The target is S-methyl-5'-thioadenosine phosphorylase from Caenorhabditis briggsae.

Target sequence: MVKVGIIGGSGLEDPNILLNPTAISIDTPYGQPSDHLIQGTINGVECVLLARHGRKHDIMPGNVNYRANLWALYSLGVDVIIASTACGSLKEEVAPGHLLFPDSVFDRTNSRKATFFDGTFSGAPGVSHIQAHPTYNEKLRQVLISTAEKCKLVHHRTGFGVCIEGPRFSTKAESMVFKSWGASLVNMTMMPECILAKELGIPYATTALVTDYDCWKDEDQVTAASVMKVFAANVEKAKTLFIEAVAEIGKIDWSAEILQTKTAARQSIMISPDVEVEFLKVPKT

Starting minibinder: MIEKMRRQLQAAQGVDPAEMKRRSIEFLRTVREGVEEALAAGGVSRERRKRLEIYREDVPELIEFLSGDAPFDQMLLFHVLVRILDSYAR

None of these binders has been made or tested, so every structure and binding outcome here is a prediction.

## Design 1: K50Y

We begin with K50Y in the binder's third helix, and predicted binding is about the same. Neither lysine nor tyrosine makes lasting contact with the target, which probably explains why trading a charge for a ring matters so little. The starting sequence remains our baseline.

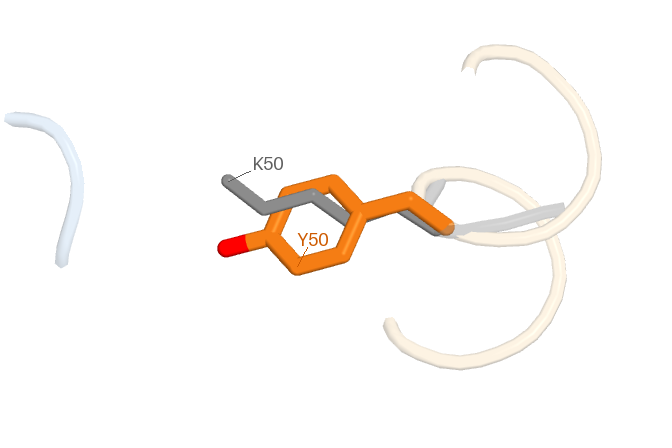
K50Y, with the old side chain in gray and the new in orange; target residues, blue in other close-ups, are too distant to appear. Here and below, any dashes link polar atoms that lie close in one sampled model; the text follows the consensus of the predictions, so the two can differ.

## Design 2: L62F and F65W

Next come L62F and F65W, and computed binding goes down sharply. In the baseline, these helix 3 residues lie along a target helix: Leu62 against its Ala224, Ala225 and Met228, and Phe65 against its Met228, Lys229 and Ala232. With both enlarged, the binder cannot be placed reliably. Crowding is a plausible cause, but we cannot blame either substitution alone, and we keep neither.

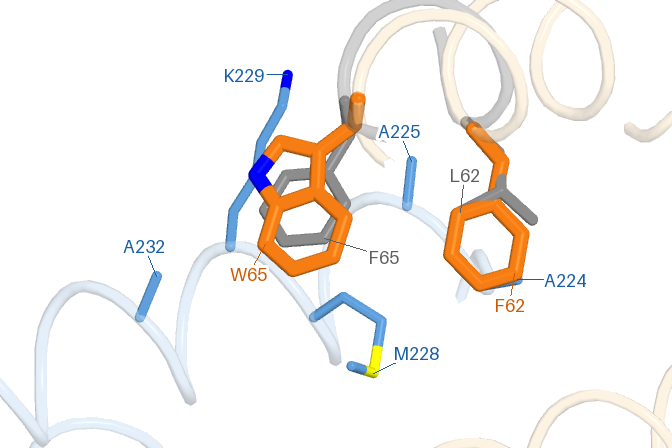
L62F and F65W with target Ala224, Ala225, Met228, Lys229 and Ala232.

## Design 3: F72M

F72M, in the loop before the binder's fourth helix, gives a predicted loss. Phenylalanine rests against target Met228, whereas methionine only grazes that residue and target Phe231. A broad, rigid ring seems to fill this space better than a flexible chain, so Phe72 stays.

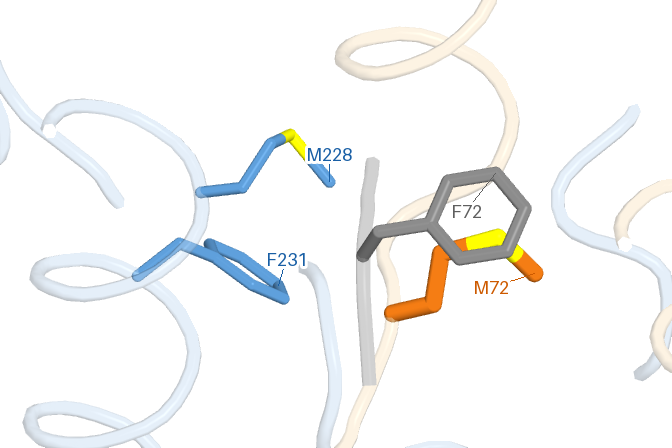
F72M beside target Met228 and Phe231.

## Design 4: M75H

With M75H in helix 4, computed binding goes up. The methionine has no steady partner, but histidine lies against target His57 and hydrogen-bonds to its backbone. This new attachment to a target loop apparently outweighs the loss of a hydrogen bond between binder Asp73 and target Ser10. This design becomes the baseline.

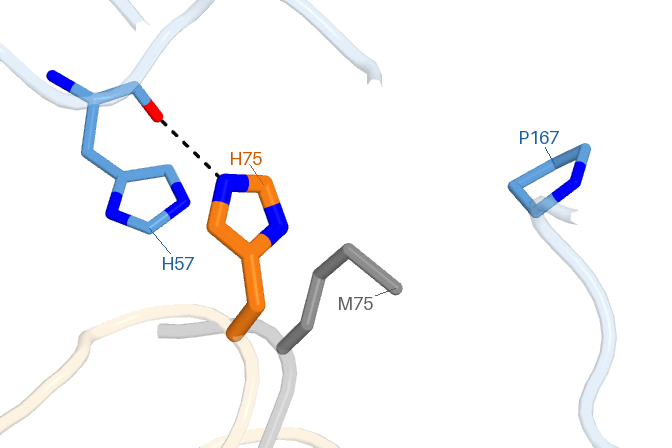
M75H with target His57 and Pro167.

## Design 5: F65Y

Now consider F65Y, which ranks far lower. Tyrosine keeps the ring's contacts with target Met228, Lys229 and Ala232, and even adds a hydrogen bond to the Met228 backbone. Meanwhile, binder Phe72 loses its hold on Met228. Perhaps accommodating a polar hydroxyl disturbs this hydrophobic patch; an extra hydrogen bond need not pay for itself. We keep Phe65.

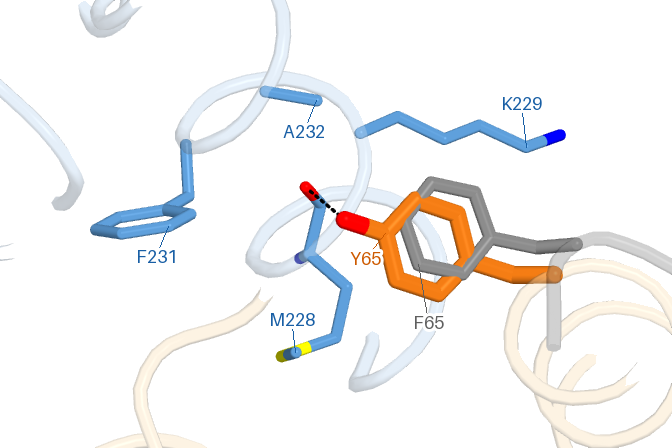
F65Y among target Met228, Lys229, Phe231 and Ala232.

## Design 6: Q74K and S87K

Q74K and S87K put lysines on helix 4, and predicted binding is stronger. Binder Gln74 only brushes target Lys56. Lys74 hydrogen-bonds to that residue's backbone, leans on target His57 and forms a salt bridge with target Asp58. Binder position 87 has no stable contact before or after, so Lys74 is the likelier contributor, though it is not tested alone. Both substitutions join the baseline.

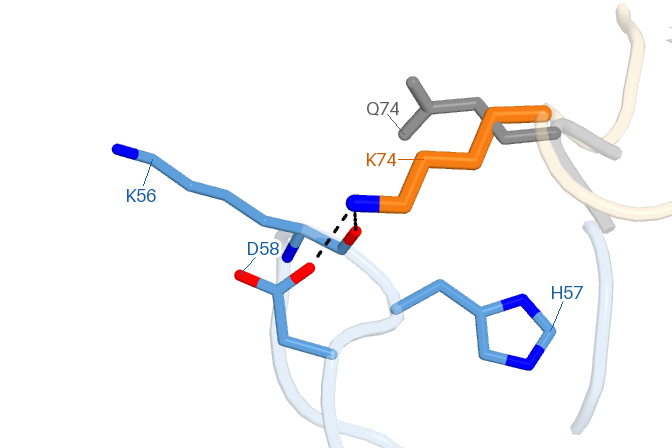
Q74K beside target Lys56, His57 and Asp58.

## Design 7: V80L and A89Q

Also on helix 4, V80L and A89Q leave computed binding essentially level. Binder Val80 touches target Ala224, and the longer leucine also reaches Val227 and Met228, while binder Leu62 picks up Ala224. Position 89 stays clear of the target either way. The added contacts bring no evident benefit, and the baseline is unchanged.

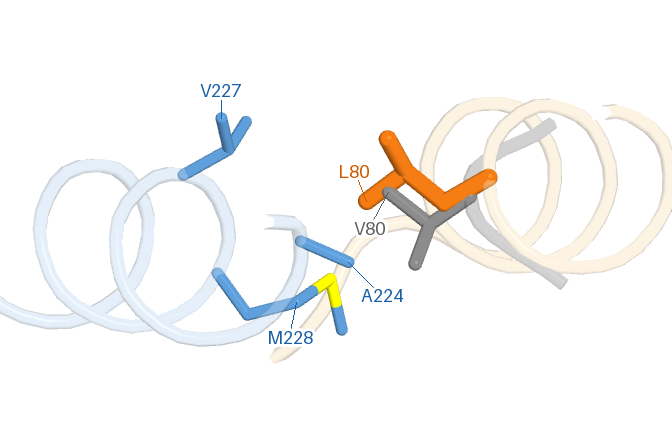
V80L with target Ala224, Val227 and Met228.

## Design 8: M5A and H75M

Pairing M5A in helix 1 with the reversal H75M produces a large predicted loss. Binder position 5 is off the interface in both forms. Met75 gives up the histidine's packing and backbone hydrogen bond with target His57, and binder Lys74 loses its bond to target Lys56 and its salt bridge with Asp58. Binder Asp73 regains its bond to target Ser10, without rescuing the design. We can infer that His75 helps position its neighbour, although M5A may contribute. Both substitutions are dropped.

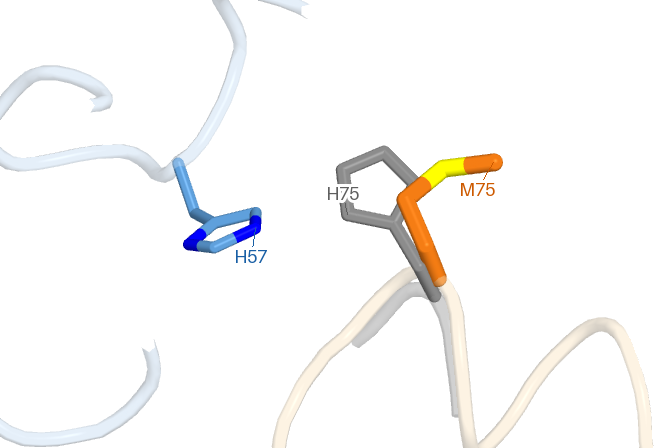
H75M next to target His57.

## Design 9: I25R and Y55L

I25R in helix 2 and Y55L in helix 3 together bring a predicted gain. Neither position holds a contact with the target, before or after. Elsewhere, binder Val80 now reaches target Val227 and Met228, which might reflect a small shift in how the helices sit, but the contacts offer no direct explanation. We carry both substitutions forward.

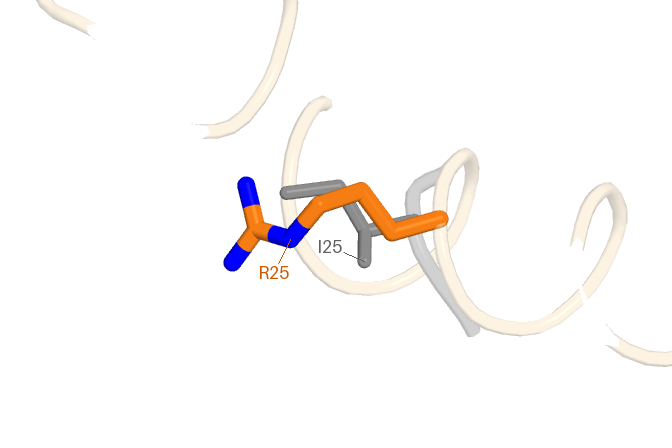
I25R, with no target residue near enough to draw.

## Design 10: F65Q

With F65Q, predicted binding is much weaker. Glutamine still touches target Lys229 but lets go of Met228 and Ala232, and binder Phe72 also parts from Met228. A new contact between binder Glu61 and target Ala225 does not compensate. As with tyrosine, polarity seems unwelcome here, and the baseline stands.

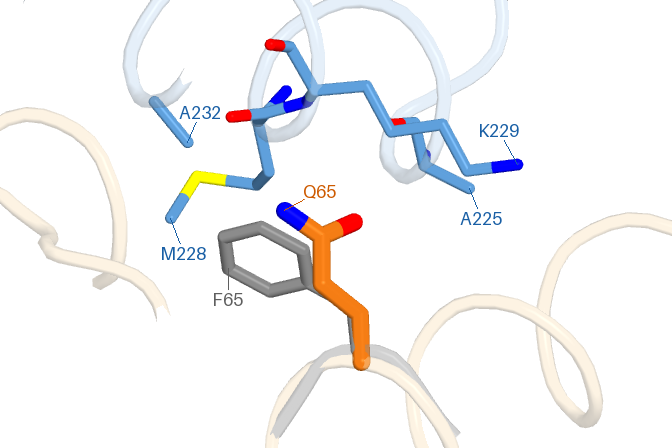
F65Q with target Ala225, Met228, Lys229 and Ala232.

## Design 11: H75F and I84V

The design with H75F and I84V, both in helix 4, ranks lower. Phenylalanine still lies against target His57, but its ring cannot supply the hydrogen bond. Binder Lys74 again loses its polar links to target Lys56 and Asp58, while binder Asp73 returns to target Ser10. Shortening Ile84 to valine also leaves it only skimming target Ala224. Either substitution could be responsible, and neither is kept.

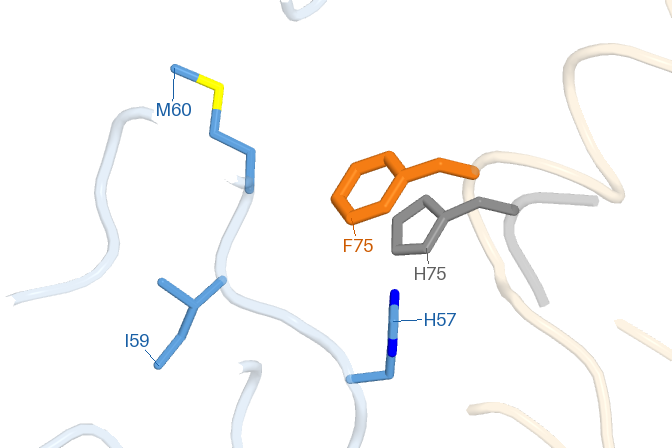
H75F near target His57, Ile59 and Met60.

## Design 12: D73A and L76H

When we combine D73A and L76H, computed binding goes down steeply. In the binder's loop, alanine removes a negative charge close to target Glu13 and still touches Phe231, but sacrifices a hydrogen bond to His57. On helix 4, His76 retains leucine's contacts with target Val227 and Phe231 but loses Met228.

Binder Lys74 also loses its salt bridge and its contact with target His57, and binder His75 its hydrogen bond. A polar ring on a hydrophobic surface and a looser grip on the target loop may both matter. We stay with the baseline.

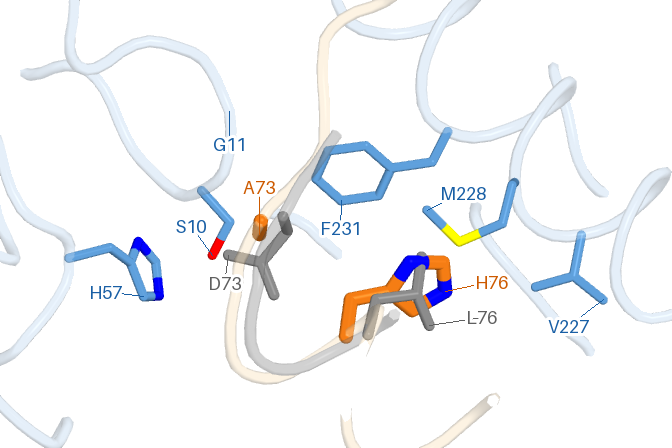
D73A and L76H with target Ser10, His57, Val227, Met228 and Phe231.

## Design 13: K87N

K87N, near the end of helix 4, makes no appreciable difference to predicted binding. The lysine only glances off target Asp220 and Val222, and asparagine has no steady partner. This supports the idea that Lys74 drives the gain in design 6. The baseline keeps Lys87.

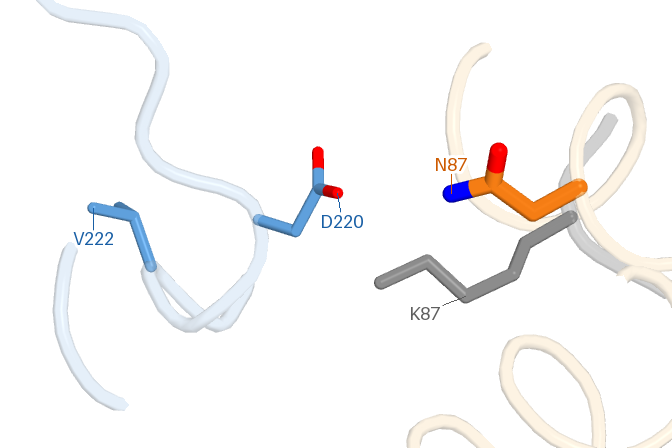
K87N with target Asp220 and Val222.

## Design 14: K74T and L77F

For K74T with L77F, we see a large predicted loss. Threonine hydrogen-bonds to the backbone of target His57 but, being short and neutral, lacks lysine's bond to Lys56 and salt bridge with Asp58. Binder Phe77 touches target Met228 as leucine does, yet binder Val80 loses that contact, possibly because of the bulkier ring nearby. We cannot separate these effects, and both substitutions are set aside.

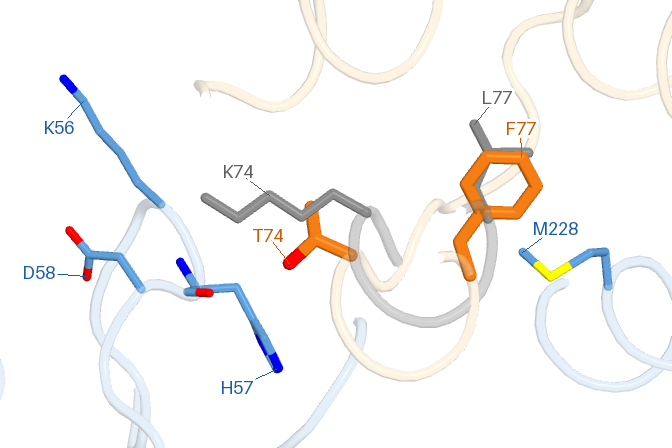
K74T and L77F with target Lys56, His57, Asp58 and Met228.

## Design 15: F65Y

F65Y returns on the current baseline, and predicted binding is again far weaker. Tyrosine keeps the packing against target Met228, Lys229 and Ala232 and adds the Met228 backbone hydrogen bond. This time binder Phe72 loses no contact, so its displacement cannot explain both results. The cost of burying a hydroxyl would fit both, though the contacts alone do not show it. Phe65 stays.

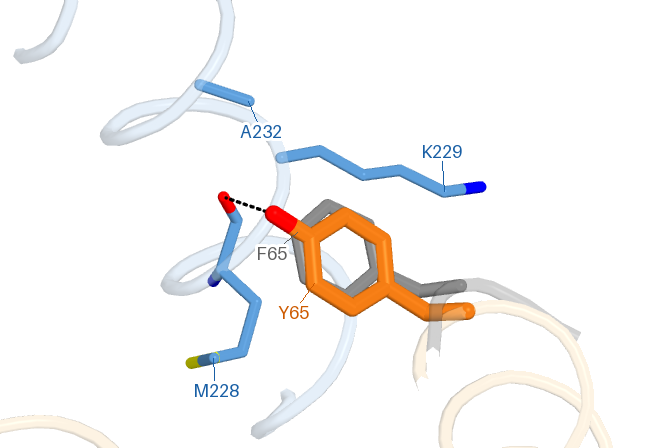
F65Y beside target Met228, Lys229 and Ala232.

## What the predictions favor

The best overall is design 9, which carries I25R, Y55L, Q74K, M75H and S87K. It ranks far higher than the start, and its interface is predicted with confidence.

Final sequence: MIEKMRRQLQAAQGVDPAEMKRRSREFLRTVREGVEEALAAGGVSRERRKRLEILREDVPELIEFLSGDAPFDKHLLFHVLVRILDKYAR

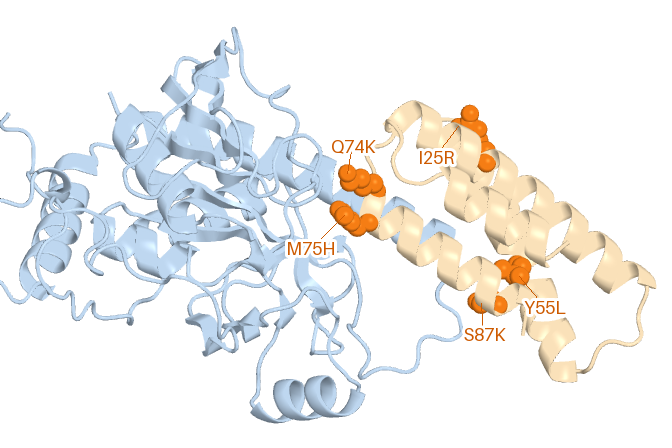
The final complex, with the target in pale blue, the binder in pale orange and the substituted side chains as orange spheres.

The predictions favor a closely fitted hydrophobic surface around target Met228, built from binder Leu62, Phe65, Phe72, Leu76, Leu77 and Val80, with Ile84 against target Ala224. The clearest evidence is for phenylalanine at 65 and 72. Alongside them, binder Asp58 hydrogen-bonds to the backbone of target Ala224 and Ala225, and binder Glu61 pairs with target Lys229, although neither is varied here.

They also favor a polar grip on the target loop from Lys56 to Asp58: a long, positive side chain at binder position 74, next to a hydrogen-bonding histidine at 75. Away from the interface, binder Arg25 and Leu55 are favored as a pair, for unclear reasons.

The predictions argue against polar groups at binder position 65 and, less certainly because the substitutions come in pairs, against polarity at 76, extra bulk at 62, 65 or 77, and giving up Lys74 or His75.